Antibody Fv variants against PurS

The target is the bacterial phosphoribosylformylglycinamidine synthase subunit PurS: MRVRVLVRPKRGILDPQGEAVRSALPALGFEGVRSVRVGRLIELELESEAEVEAMCRRLLANPTTEEYEWEVVG

The starting Fv, numbered sequentially along each chain, is: VH: QVQLVQSGAEVKKPGASVKVSCKASGYTFTDYRIHWVRQAPGQGLEWMGYINPNTGKTKYNEKFKGKATMTSDTSASTAYMELSSLRSDDTAVYYCARMPIWGPYGMDYWGQGTTVTVSS VL: DIVMTQSPSTLSASVGDRVTITCKASQSILTVLAWYQQKPGKAPKLLISDASTLQSGVPSRFSGSGSGTEFTLTISSLQPDDFATYFCQQKFVKRYTFGQGTKLEIK

The predicted pose of the binder on its target:
């Protein structure tokens, strides 16, 4: 099966990549952007979803600074 | 001010179908999955499935595959569950509840429940 | 499937008592467990998420603990409003199994 995992910084956590993107957009002519968060997509091919929650909590996301969601997609 | 308001009670005959609605307000509808939970008279809570209104993706408890169909209308902030081929043992209260898509949180707001009675 | 087993099934207690309800999972679910309260004729209400995180607006006399396979809900000083049925629920896999419930009755 295929599992899609999305990981992003929690609100209020320093996100230098997100801030770099936000601050650059007006210079390229894009106005009205209030915030940017940059995260990552992790695609897993597994036999079952049984361990995905544990993978997220132990490795795929930093539980202090990040939030995650996952879903079986195939 | 988060609120989930379900459609009213239904009395149906065996073999009929029913469509229960769950209208959400006071929050961003697409940030939460909508779950459906059944409670037969005098029984506990039984998870039926969910819909992700952001993606349209559903997941069903195997027991309810072919029985329940879950849909949503994001423009109306409303989730639906249709039960087909009703039998007397489908008599229950059916709840909708939201659960955040992100993070380890539970079902923080529930609808008031919809009683479906199936009688011969 | 992950089976959630609650004990006791029914608990009789008096106002002011300290009560403890146990939920056991058939396999480790880390801390991915929620507790709900349900009063007759009402929808369930979330009390605790992630085993120990108290929901906003829930009285501080409620607390949750545990990890792995064994979890507890504790009410430190029982109030008249606390007589209800309590359910645990696992979120570790997206099959969201509930425990069978514990009915807390006035003695």

All structures and effects on binding described here come from computation rather than from experiment.

Light L30E, in CDR-L1, is predicted to leave binding about the same. The leucine rests against A54 and R57 on a helix of the target. The glutamate keeps the contact with A54 and forms salt bridges with target R57 and R58. The charges are complementary, but the cost of removing water from charged groups may offset what the pairing gains. The starting design remains the parent sequence, the best so far and the one from which the next mutant is made.

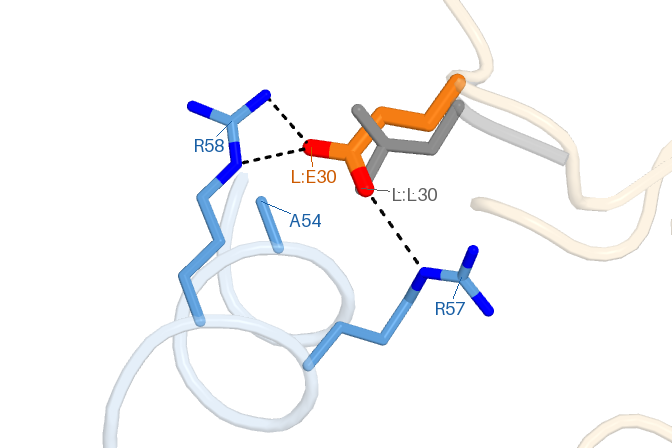
Light L30E with target A54, R57 and R58, showing the old side chain in gray, the new one in orange and the target residues in blue. Each close-up shows one of several predicted models, with close polar atoms joined by dashes; the text follows the consensus of the predictions, so the two can differ.

Heavy T55W, in CDR-H2, is computed to be neutral. The threonine only grazes target E71, and the tryptophan finds no lasting contact with the target at all. A large aromatic ring presumably adds little when it has no surface to lie against. The parent sequence is unchanged.

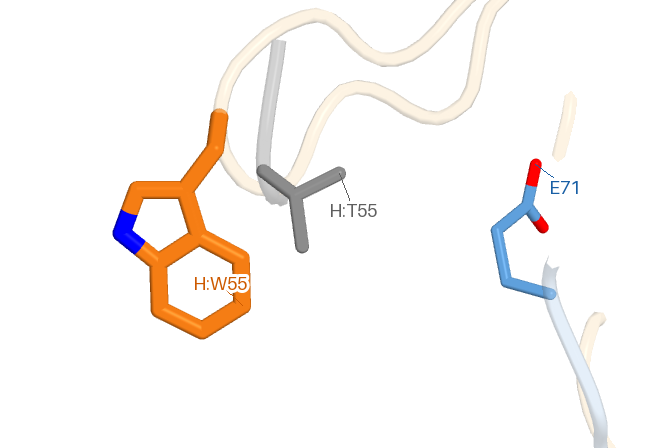
Heavy T55W, shown with target E71.

The light V32W mutant, changed in CDR-L1, is predicted to bind far more weakly. The valine sits against E53 and R57 of the target helix. With tryptophan in its place, the Fv cannot be placed reliably on the target, so there are no new contacts to compare. A likely reading is that the space beside the helix is too tight for an indole ring. The valine stays.

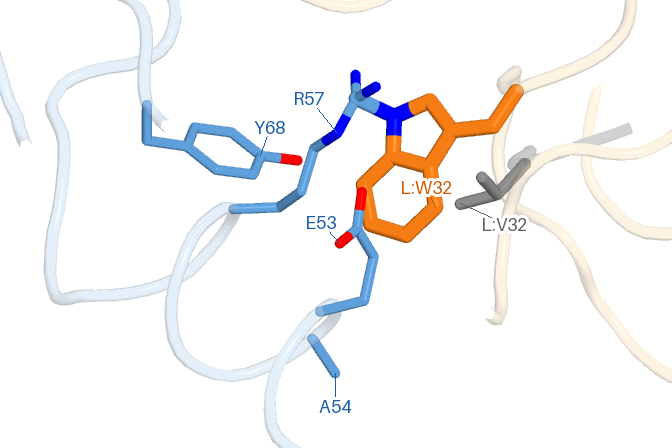
Light V32W, shown with target E53, A54, R57 and Y68.

Heavy K57I, in CDR-H2, is predicted to strengthen binding. Lysine and isoleucine both pack against E71 on a target strand, so the contacts alone do not explain the gain. The lysine makes no salt bridge with that glutamate, however, and a branched nonpolar side chain may supply the same packing with less flexibility to lose and no charge to desolvate. This mutant becomes the parent sequence.

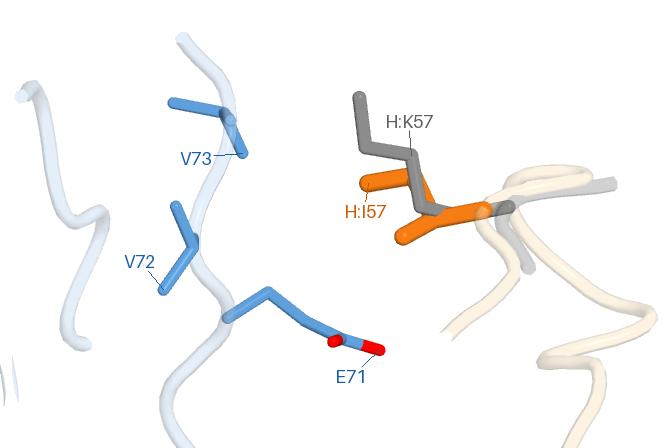
Heavy K57I, shown with target E71, V72 and V73.

In CDR-L3, light K94F is computed to be unfavorable. The lysine lies against target W70 and hydrogen bonds to its backbone. The phenylalanine does neither, and settles against target E49 and V72 instead. Other residues shift as well: heavy K59 trades its salt bridge with target E49 for packing on V72 and a hydrogen bond to that residue's backbone, light F92 loses touch with target A54, and heavy R33 gains packing against target E71. The new contacts apparently do not make up for those lost, and the mutation is dropped.

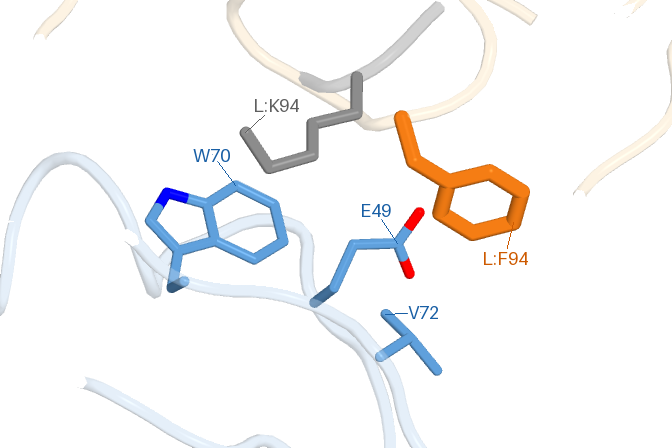
Light K94F, shown with target E49, W70 and V72.

Combining heavy P104Q in CDR-H3 with light V32E in CDR-L1 gives no clear change in predicted binding. The proline only brushes target R57, whereas the glutamine packs against target Y68 and hydrogen bonds to it. Meanwhile, the backbone hydrogen bond between heavy G103 and Y68 disappears. Light E32 keeps the valine's packing against target E53 and adds a salt bridge with R57, but it also brings a negative charge close to that of E53. Gains and losses may cancel, although the separate effects of the two mutations are unknown. Neither is carried forward.

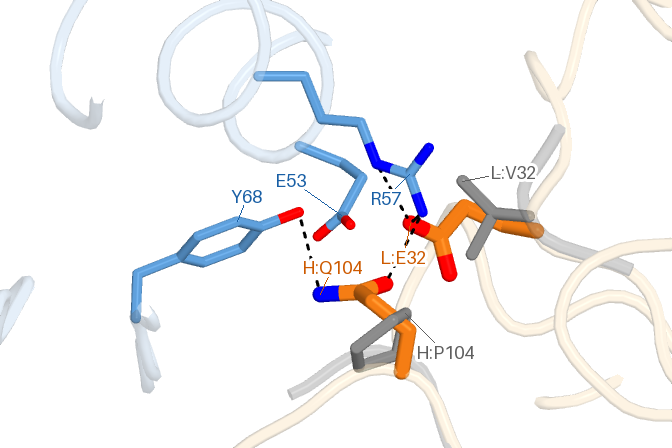
Light V32E and heavy P104Q, shown with target E53, R57 and Y68.

A mutant with heavy P100Y and heavy I101R, side by side in CDR-H3, is predicted to bind more tightly. The proline has no persistent contact with the target, while the tyrosine reaches target R8 with a hydrogen bond. The arginine retains the isoleucine's packing against target E69 and adds a salt bridge to it, though it also approaches the like charge of target R4. Long side chains with polar tips plausibly suit this highly charged stretch of the target's strands. The gain belongs to the pair, since neither mutation is tested alone, and both enter the parent sequence.

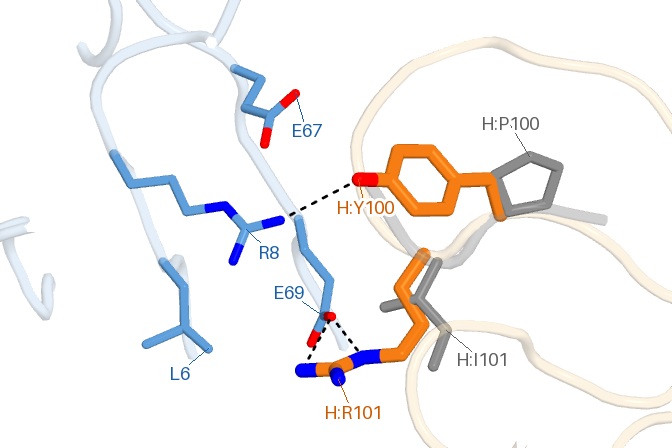
Heavy P100Y and I101R, shown with target L6, R8, E67 and E69.

Light K94R, in CDR-L3, is computed to make little difference. In the current parent sequence, the lysine packs against target W70 and its backbone hydrogen bonds to target E49. The arginine also packs against W70, with a hydrogen bond to the W70 backbone in place of the one to E49. Taken with the phenylalanine mutant, this suggests that the position suits a long, positively charged side chain that can stay alongside the tryptophan. The lysine is retained.

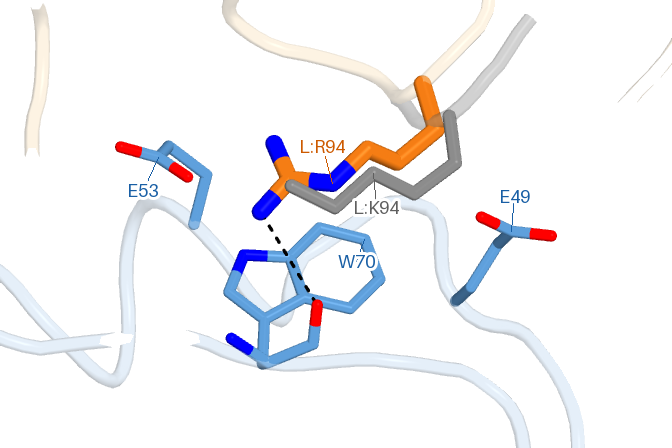
Light K94R, shown with target E49, E53 and W70.

With heavy T55R in CDR-H2, predicted binding is essentially unchanged. The threonine makes only glancing contact with target R4 and E71, and the arginine ends up near the positive charge of R4 without pairing with E71. Elsewhere, light V32 gains packing against target R57, light K94 exchanges its hydrogen bond with target E49 for one to the W70 backbone, and heavy N52 stops packing against target E71. Since tryptophan is also neutral here, heavy position 55 probably lies at the rim of the interface. The mutation is not kept.

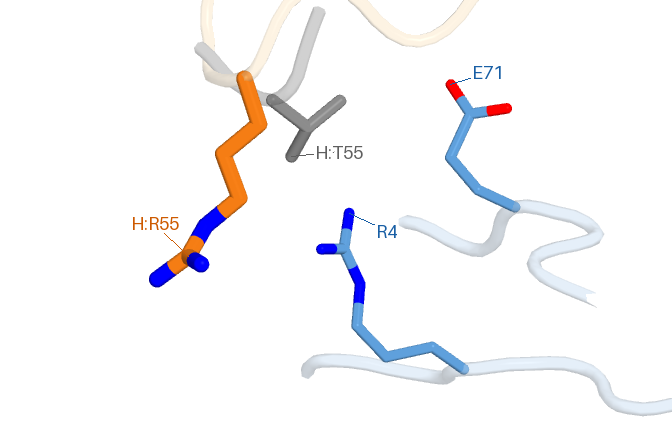
Heavy T55R, shown with target R4 and E71.

Heavy R33K, in CDR-H1, is predicted to bind about as well as the parent sequence. The arginine forms a salt bridge with target E71 and a hydrogen bond to the backbone of target W70, whereas the shorter lysine scarcely reaches E71. Heavy N52 also loses its packing against E71. In return, light K94 picks up a hydrogen bond to the W70 backbone and light V32 packs against target R57, which may compensate. The arginine remains in place.

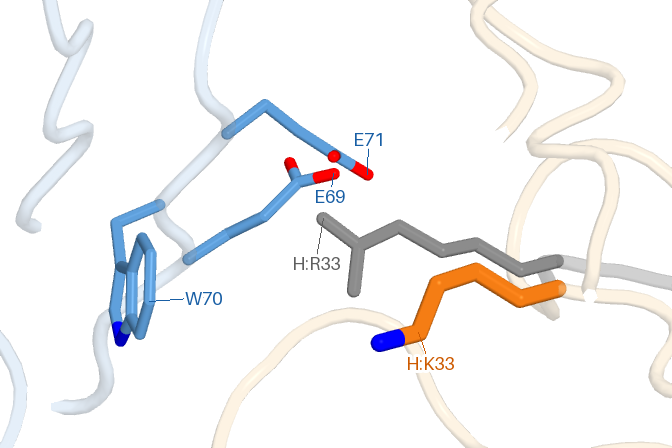
Heavy R33K, shown with target E69, W70 and E71.

Heavy W102Y, in CDR-H3, is predicted to weaken binding. The tryptophan spreads across L6, V7 and R8 on one target strand and E67, Y68 and E69 on another. The tyrosine covers much of the same patch but no longer reaches V7. New packing of heavy R33 against target E69 and a hydrogen bond from heavy Y100 to target E67 do not recover the loss. The broader indole probably fills this surface better than a single ring, and the parent sequence keeps it.

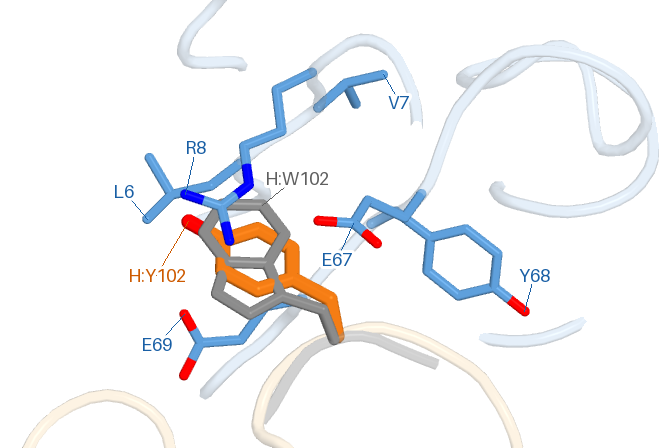
Heavy W102Y, shown with target L6, V7, R8, E67, Y68 and E69.

For light L30W, in CDR-L1, the computed effect is neutral. The leucine at this stage touches only target A54, and the tryptophan extends that contact to target R57. There appears to be room for a large ring here, unlike at light position 32, but the extra nonpolar surface brings no evident benefit. The mutant is set aside.

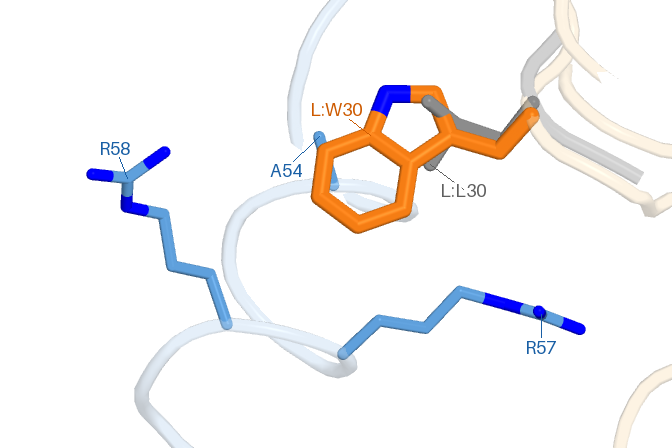
Light L30W, shown with target A54, R57 and R58.

Heavy R33K in CDR-H1 together with light F92Y in CDR-L3 is predicted neither to strengthen nor to weaken binding appreciably. The lysine again gives up the arginine's bonds to target W70 and E71, and the tyrosine lies against target E53 just as the phenylalanine does. Because heavy R33K is neutral alone, the added hydroxyl, which finds no hydrogen bond partner on the target, probably has little effect either. The parent sequence takes neither mutation.

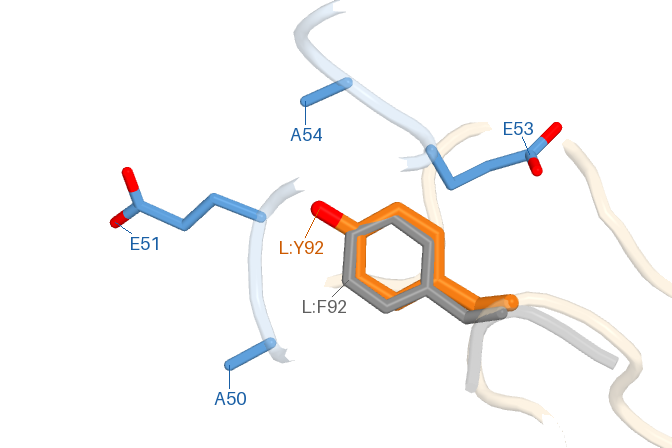
Light F92Y, shown with target A50, E51, E53 and A54.

Light V32T, in CDR-L1, leaves computed binding about where it was. Threonine has nearly the shape of valine and packs against target E53 in the same way. Heavy N52 loses its packing against target E71 and light K94 loses its backbone hydrogen bond to target E49, at no apparent cost. Alongside the tryptophan and glutamate mutants, this suggests that light position 32 is more sensitive to bulk than to polarity. Valine is kept.

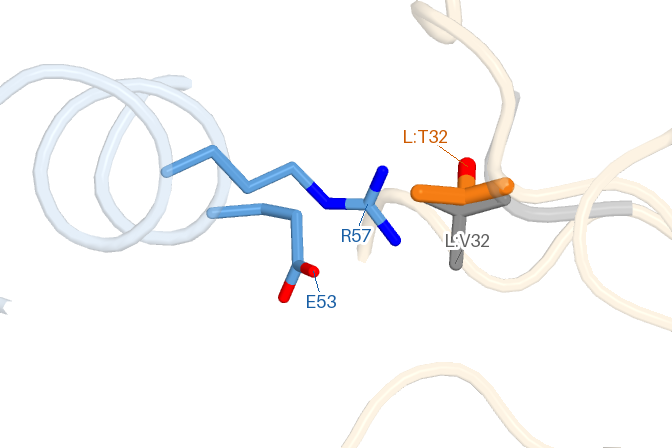
Light V32T, shown with target E53 and R57.

Heavy I57D, in CDR-H2, is computed to be unfavorable. The isoleucine packs against target E71 and V73. The aspartate gains a salt bridge with target R4, but it loses V73 and, while still touching E71, puts a negative charge next to that glutamate. Heavy N52 also loses both its hydrogen bond and its packing with E71. Charge repulsion and reduced nonpolar contact likely outweigh the salt bridge. Isoleucine, which ranks above both lysine and aspartate at this position, stays.

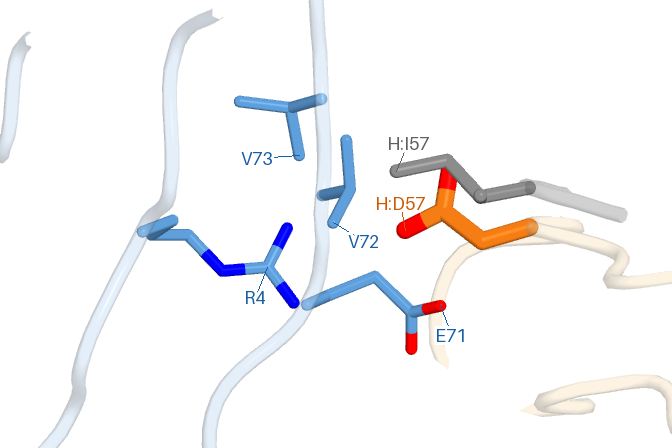
Heavy I57D, shown with target R4, E71, V72 and V73.

Light L30E in CDR-L1, made this time in the parent sequence carrying heavy K57I, P100Y and I101R, is predicted to strengthen binding. The leucine's contact with target A54 gives way to salt bridges with target R57 and R58. Light V32 shifts its packing from target E53 to R57, and heavy P104 comes to rest against target Y68. Light K94 hydrogen bonds to the target W70 backbone instead of to E49, while heavy N52 loses its packing against target E71. The same salt bridges bring no clear gain in the starting design, so they cannot be the whole explanation. The leucine may now have less to give up, as it no longer touches R57, or the accompanying shifts may help. The mutation is carried forward.

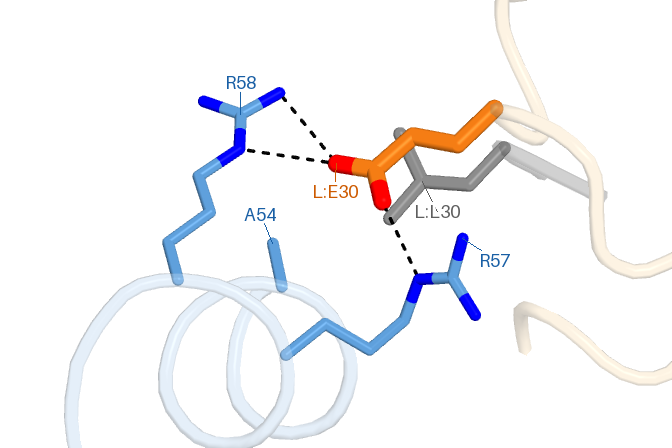
Light L30E, shown with target A54, R57 and R58.

The best design overall carries heavy K57I, P100Y and I101R with light L30E. It is predicted to bind far more tightly than the starting Fv, with moderate confidence in the modelled interface. Its sequence is: VH: QVQLVQSGAEVKKPGASVKVSCKASGYTFTDYRIHWVRQAPGQGLEWMGYINPNTGITKYNEKFKGKATMTSDTSASTAYMELSSLRSDDTAVYYCARMYRWGPYGMDYWGQGTTVTVSS VL: DIVMTQSPSTLSASVGDRVTITCKASQSIETVLAWYQQKPGKAPKLLISDASTLQSGVPSRFSGSGSGTEFTLTISSLQPDDFATYFCQQKFVKRYTFGQGTKLEIK

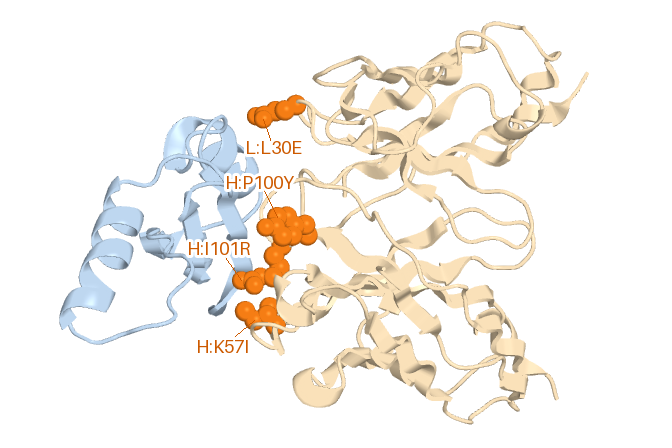
The whole final complex, with the target in pale blue, the binder in pale orange and the side chains that differ from the start as orange spheres.

The predictions favor a binder that covers the PurS strands with its heavy chain and meets the helix with its light chain. On the strands, they prefer tryptophan to tyrosine at heavy 102, beside a heavy G103 backbone that hydrogen bonds to target Y68. Heavy Y100 and R101 are favored as a pair, reaching target R8 and E69, and heavy 57 does best with a nonpolar side chain against target E71. Light 94 suits lysine or arginine lying along target W70. On the helix, the favored design meets target R57 and R58 with a glutamate at light 30, whose benefit depends on the rest of the sequence, while light T31 and D50 also engage R57 and light 32 stays compact.

The changes to avoid, by these predictions, are a bulky ring at light 32 above all, and also phenylalanine at light 94, a smaller ring at heavy 102 and an acid at heavy 57. The substitutions tried at heavy 33, heavy 55 and light 92 make little computed difference. Because acidic and basic residues lie close together on this target, a new salt bridge is best judged along with the like charges nearby and the packing it replaces.